Target, a transcriptional regulatory protein from Dictyoglomus: MKKILIVEDEQNVRGLIKETLEFLNKYEIHEAGTGKEALEKIKELNPDLVILDIMLPDIDGYTICEQIKEDPSLNSLVLILTARSSDLDKRVGYSMGADDYMTKPFGLADLITRVENLLGE

Starting minibinder, 89 residues: MNNKKMTREEARKFVKKVYEELSKKVPPKAGTEDGLTEYYFLFSKELFKEAKKYAKKKGLTLNAAIETLAVIEEANAEMIEEIRKKAEQ

The two are predicted to dock like this:
Amino acid sequence: MKKILIVEDEQNVRGLIKETLEFLNKYEIHEAGTGKEALEKIKELNPDLVILDIMLPDIDGYTICEQIKEDPSLNSLVLILTARSSDLDKRVGYSMGADDYMTKPFGLADLITRVENLLGE
Amino acid sequence: MNNKKMTREEARKFVKKVYEELSKKVPPKAGTEDGLTEYYFLFSKELFKEAKKYAKKKGLTLNAAIETLAVIEEANAEMIEEIRKKAEQ
Repeated sequence: MKKILIVEDEQNVRGLIKETLEFLNKYEIHEAGTGKEALEKIKELNPDLVILDIMLPDIDGYTICEQIKEDPSLNSLVLILTARSSDLDKRVGYSMGADDYMTKPFGLADLITRVENLLGE
Repeated sequence: MNNKKMTREEARKFVKKVYEELSKKVPPKAGTEDGLTEYYFLFSKELFKEAKKYAKKKGLTLNAAIETLAVIEEANAEMIEEIRKKAEQ
């Protein structure tokens, strides 16, 4: 069963993503509310997909994405959540390691499609 | 099992009904992009809850339920844009 780690500090957004992906009944869902917790769980779980909010309270989400892609022991795909494309322009070069992007607010069906495309389902 | 997703017209009525019921409890926070984004997530949560009830009531296959959610979300996007336009009179 593919493992997905949701990294999002806002509980309502994090919970909605979890409920949506659990509805599919084919993934093992894990959560982190901070960058520090995310890094610990990434190392522990080596998840197949990390859904990663850029705006975390402690660590820049792009830094987490870079650490994932630079670590040869990790095999995680990264789906980045971002507030707007214009705010991302300055960081696009740094985030070149990410596998897909989704802007907030996002549709739940779009979320499902992107996750399924990334995980080959 | 029922593999027929909700139609676009059914989705518009569905979304309108959910919006009207939710608005009685939690008035929309219009006037800023942040307020609309926050309301969008609250509304999406309620729509998802109601979409799951619909899928169960109709006995939808998982695929039909996902396609129904997609049609509902298209209708929701239309309604949110209409709200945004009214706020910008």

The site is largely hydrophobic. It spans the target's helical residues from Asn12 to Leu24, a loop from Lys104 to Gly107, and the helix beginning at Leu108. The binder meets it with helices 2 and 3.

All structures and outcomes here are computed, and none is measured. Each design changes the binder of the incumbent, the best design so far, and is ranked against it.

## Design 1

What does Leu62Lys + Glu73Ala do to the starting binder?

Result: It ranks far worse, with no reliable placement on the target. In helix 3, Leu62 originally rests against target Phe23, while Glu73 hydrogen-bonds to the backbone of target Leu108. Lysine brings charge to a greasy contact and alanine cannot make that bond, so either could be responsible.

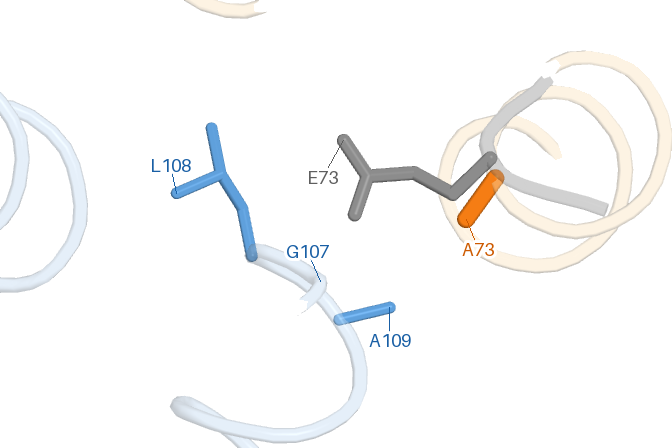
Glu73Ala, overlaid on the earlier pose near target Gly107, Leu108 and Ala109, with the old side chain gray, the new one orange and target residues blue. These views use one predicted model apiece and draw its polar contacts as dashes; the text goes by what most predictions agree on, which may be fewer bonds.

## Design 2

How does Leu62Glu + Ile66Leu fare?

Result: This pair ranks worse. Glu62 gives up target Phe23 and sits near target Glu116, where like charges probably repel. Leu66 keeps target Ile112 but loses Leu24, and the binder's Ala65 also leaves Phe23.

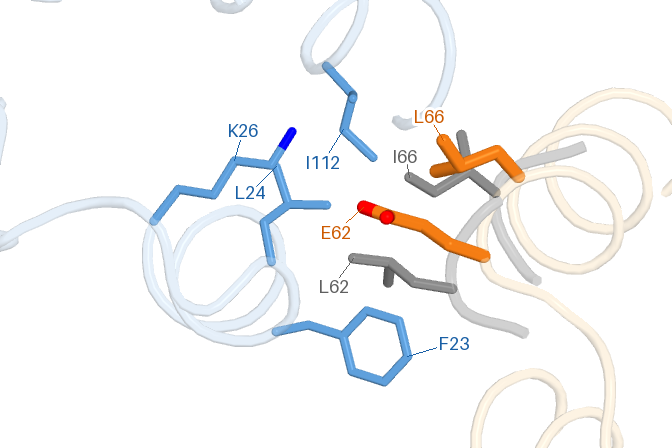
Leu62Glu + Ile66Leu beside target Phe23, Leu24 and Ile112.

## Design 3

What comes of Phe41Val + Ile66Phe?

Result: The design ranks far worse and has no dependable pose. In helix 2, the incumbent's Phe41 bridges target Val13, Leu16, Pro105 and Phe106. Valine may be too short for that span, and a ring at 66 may crowd target Leu24 and Ile112.

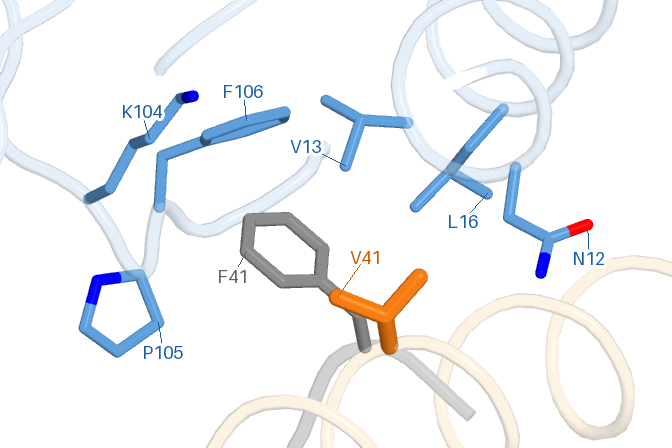
Phe41Val among target Val13, Leu16, Pro105 and Phe106.

## Design 4

Where does Thr37Val + Leu62Met land?

Result: It ranks better and becomes the incumbent. Flexible Met62 keeps target Phe23 and also reaches Leu24. In helix 2, Val37 only grazes target Pro105, as threonine does, but swaps a hydroxyl for a methyl. Either change could improve the hydrophobic fit.

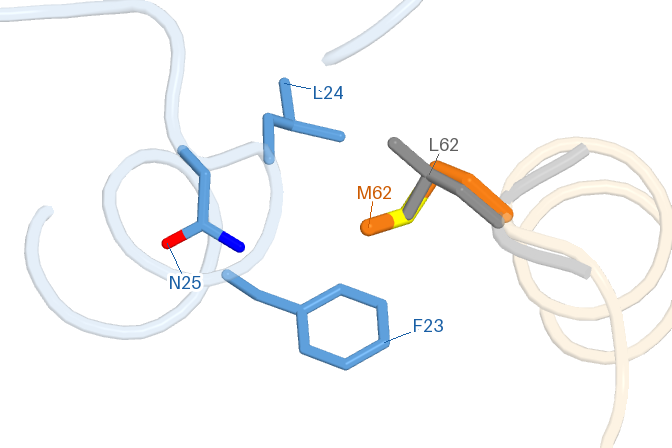
Leu62Met beside target Phe23 and Leu24.

## Design 5

What happens with Phe41Leu alone?

Result: The ranking is worse. Phe41 in this incumbent touches target Val13, Lys104, Pro105 and Phe106, whereas leucine retains only Val13. The binder's Tyr40 also loses its packing and hydrogen bond with target Phe106. The broad ring seems to seat this part of helix 2 against the loop.

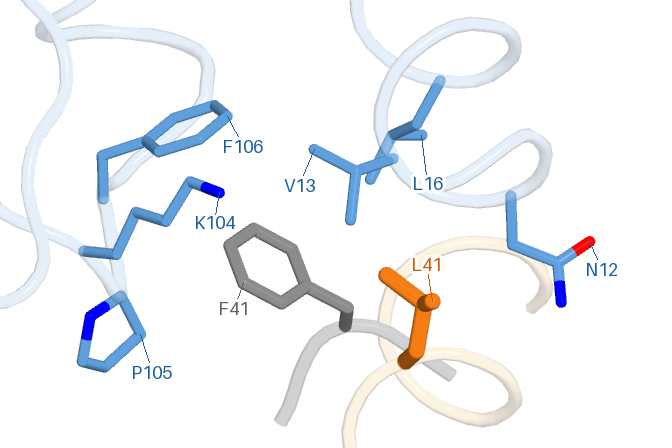
Phe41Leu with target Val13, Lys104, Pro105 and Phe106.

## Design 6

How do the rings of Met62Phe + Leu69Phe compare?

Result: They rank far worse, leaving the binder's position uncertain. The incumbent's Met62 lies against target Phe23 and Leu24, and its Leu69 against target Leu108 and Ala109. Rigid rings preserve the hydrophobic character but may be too bulky for this face of helix 3.

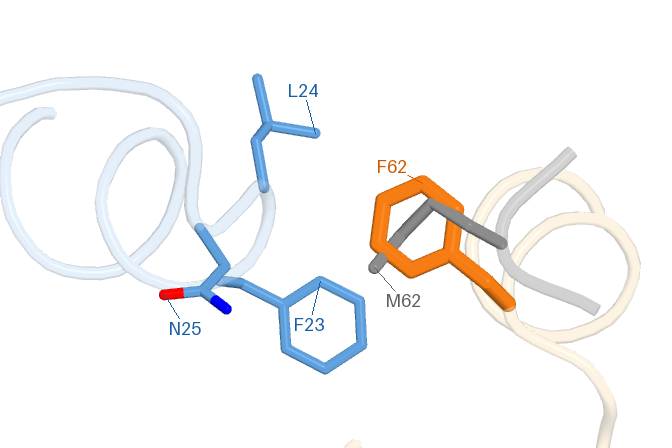
Met62Phe next to target Phe23 and Leu24.

## Design 7

What is the effect of Tyr40Val?

Result: On its own, this change ranks worse. Tyr40 covers target Pro105 and Phe106 and hydrogen-bonds to the Phe106 backbone. Valine, short and without a hydroxyl, keeps only Pro105. Lost reach, the lost bond or both could explain the drop.

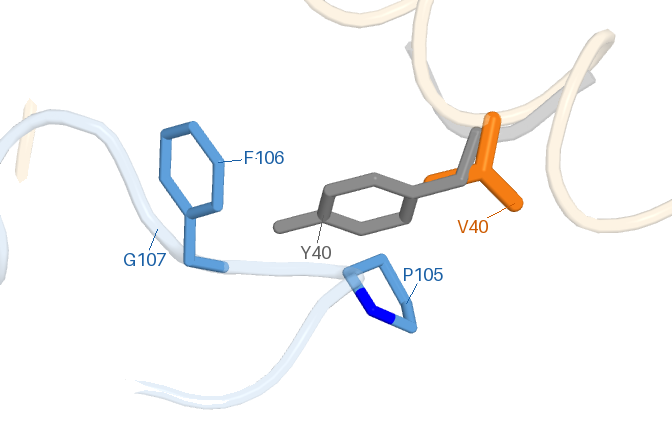
Tyr40Val at target Pro105, Phe106 and Gly107.

## Design 8

What follows from Tyr40Asn + Phe41Val + Ala65Phe?

Result: The combination ranks far worse, and no trustworthy complex emerges. It removes both rings that meet target Pro105 and Phe106, each already costly to replace alone. It also adds bulk where little Ala65 sits against target Phe23, with an effect that cannot be separated out.

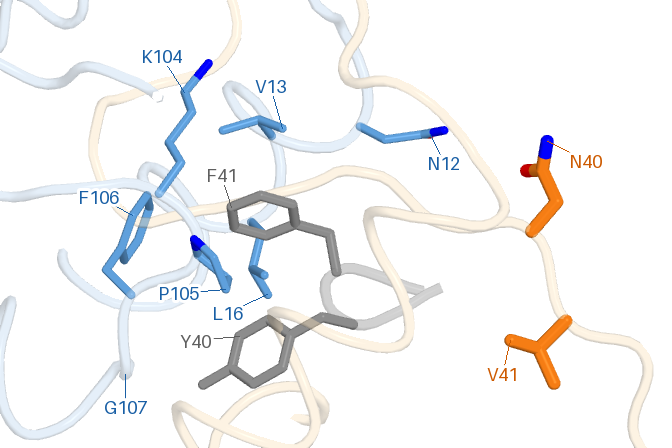
Tyr40Asn + Phe41Val, overlaid on the earlier pose near target Val13, Pro105 and Phe106.

## Design 9

How does Lys45His + Ile66Trp + Ala70His turn out?

Result: It ranks far worse, with the docking unresolved. In the incumbent, Lys45 leans on target Leu16, Ile66 meets target Leu24 and Ile112, and Ala70 skims target Ala109. Crowding by the new rings is plausible, although no single change can be blamed.

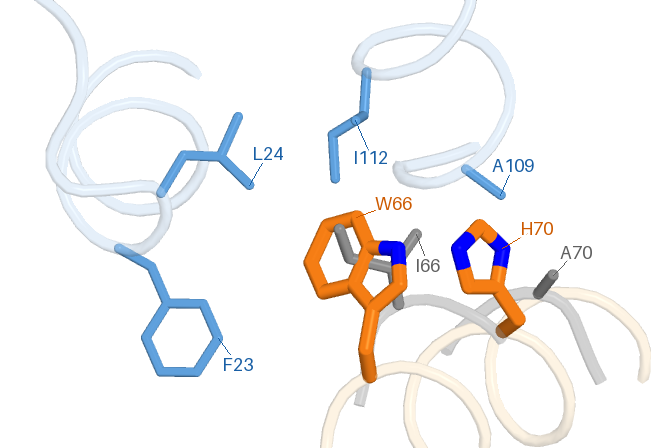
Ile66Trp + Ala70His near target Leu24, Ala109 and Ile112.

## Design 10

What about Tyr40Arg + Leu69Ala + Glu73Lys?

Result: These changes rank far worse and yield no credible pose. Arginine replaces the ring on target Pro105 and Phe106, and alanine shortens the side chain facing target Leu108 and Ala109. Unlike glutamate, lysine cannot accept a hydrogen bond from that Leu108 backbone. Any of these could contribute.

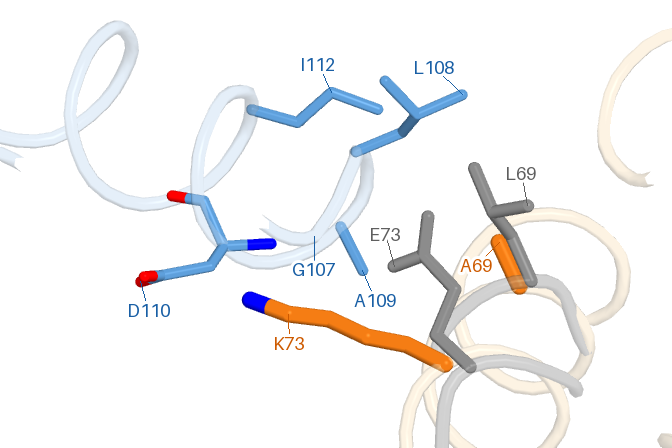
Leu69Ala + Glu73Lys, overlaid on the earlier pose by target Gly107, Leu108 and Ala109.

## Design 11

Where does Tyr40Ala + Lys52Glu rank?

Result: Far worse, and the binder finds no settled position. Alanine strips away the ring that meets the target loop. Glutamate replaces a lysine whose hydrocarbon stem lies against target Phe23, and it may be repelled by target Glu19.

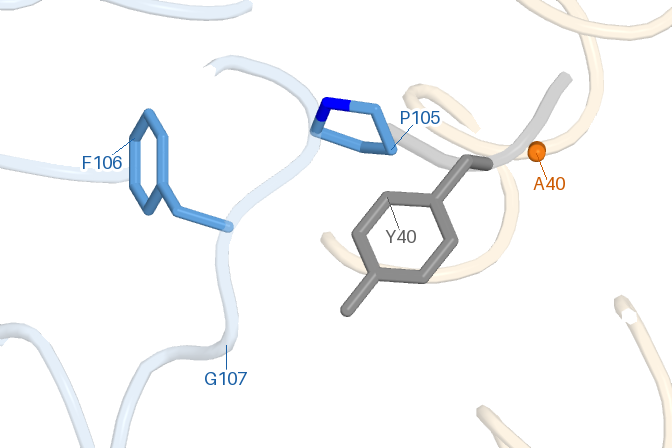
Tyr40Ala, overlaid on the earlier pose at target Pro105 and Phe106.

## Design 12

What does Ser44Ala + Leu69Phe bring?

Result: This design ranks far worse. Phe69 contacts target Phe23 instead of Leu108 and Ala109, while Ala44 brushes target Leu16 but no longer Leu108. The binder's Tyr40 stops packing against target Phe106, suggesting a shifted interface. A new salt bridge from binder Lys52 to target Glu19 does not compensate.

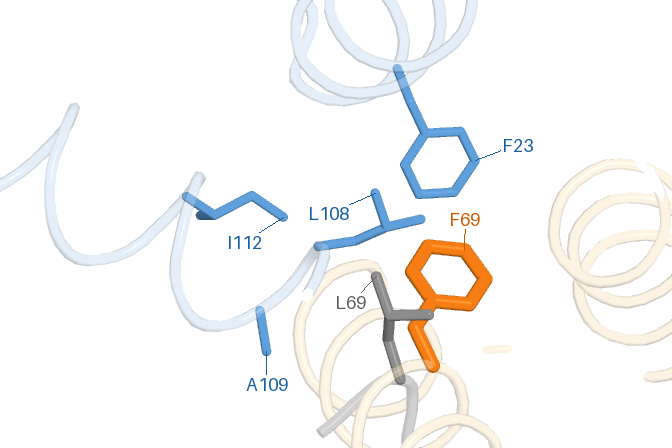
Leu69Phe among target Phe23, Leu108, Ala109 and Ile112.

## Design 13

How does Met62Tyr + Ala65His + Glu73Arg compare?

Result: It ranks far worse, without a convincing arrangement of the chains. Larger, more polar rings replace nonpolar side chains beside target Phe23. Arginine also removes the acceptor for the target's Leu108 backbone, so both bulk and charge are suspects.

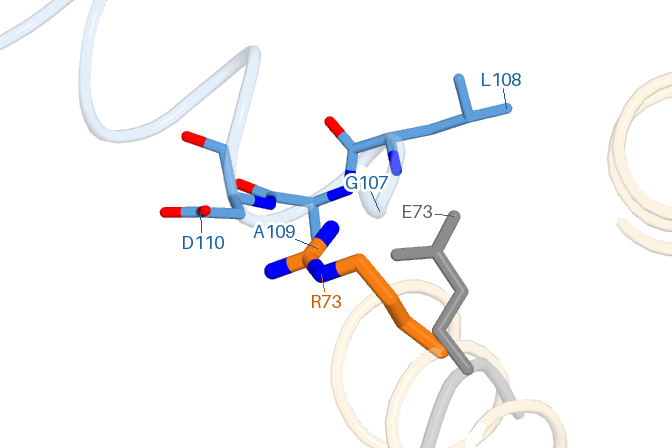
Glu73Arg, overlaid on the earlier pose near target Gly107, Leu108 and Ala109.

## Design 14

What difference does Glu73Asp make?

Result: It ranks far better and takes over as incumbent. Asp73 keeps the contact with target Gly107 and now hydrogen-bonds to the backbone of Ala109 as well as Leu108. A helix's first turn exposes backbone NH groups, and the shorter acid appears better placed to cap them. The gain comes even though binder Leu69 loses its packing against target Leu108.

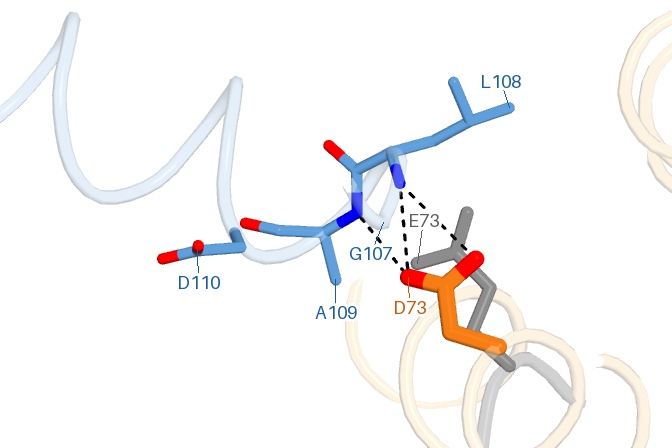
Glu73Asp at target Gly107, Leu108, Ala109 and Asp110.

## Design 15

What comes of Phe43Leu + Met62Leu + Met79Ile?

Result: The design ranks better, making it the incumbent. Positions 43 and 79 have no lasting target contact before or after, and the restored Leu62 keeps target Phe23 but drops Leu24. Binder Val37 gains target Lys104, while Tyr40 loses its hydrogen bond and Ile66 leaves target Leu24. These contacts do not explain the improvement.

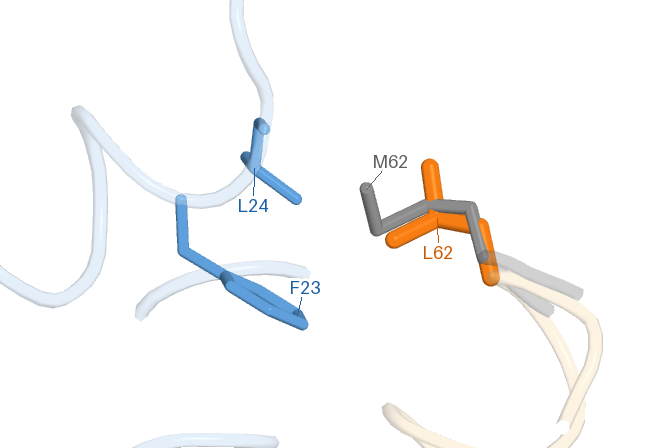
Met62Leu beside target Phe23 and Leu24.

## Design 16

How does Lys45Leu + Leu69Arg fare?

Result: The pair ranks far worse, and its placement is unreliable. The incumbent's Lys45 only lightly touches target Asn12 and Leu16, as its Leu69 does target Ala109 and Ile112. Such faint contacts explain little, though arginine may put a bulky charge in hydrophobic surroundings.

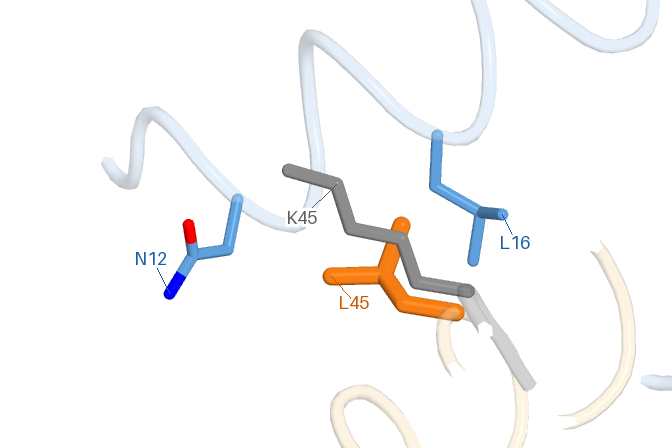
Lys45Leu near target Asn12 and Leu16.

## The best design overall

Design 15 ranks far better than the start and has a confidently predicted interface. It carries Thr37Val + Phe43Leu + Glu73Asp + Met79Ile.

Final sequence: MNNKKMTREEARKFVKKVYEELSKKVPPKAGTEDGLVEYYFLLSKELFKEAKKYAKKKGLTLNAAIETLAVIDEANAEIIEEIRKKAEQ

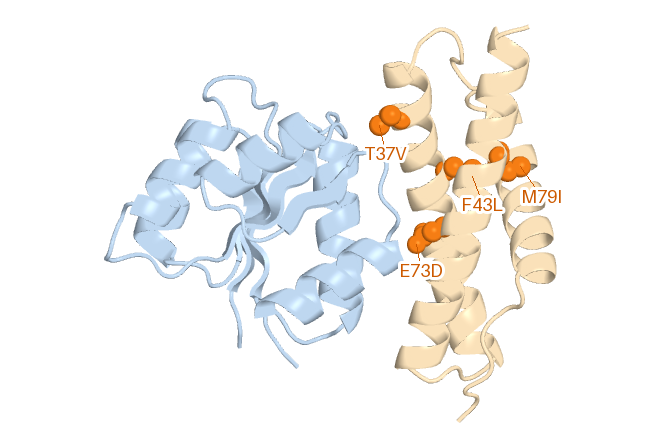
The whole final complex, with the target pale blue, the binder pale orange and side chains that differ from the start as orange spheres.

## What does this target want from a binder?

The predictions favor a short acid at binder position 73, where aspartate meets the backbone of target Leu108 and Ala109. They also favor the aromatic Tyr40 and Phe41 against target Pro105 and Phe106, with Val37 alongside. Tyrosine's packing may matter more than its hydrogen bond, which the best design lacks.

Around target Phe23, the modelled interface uses leucine or methionine at 62, a small Ala65 and the stem of Lys52, with Ile66 nearby on target Ile112. Binder Phe48, never changed, spans target Leu16, Glu19, Thr20, Phe23 and Leu108.

The predictions disfavor smaller side chains at 40 or 41. They also argue against rings at 62, 65, 66 or 69, charge at 62 or 69, and losing the acid at 73, although these were tested only in combination with other changes.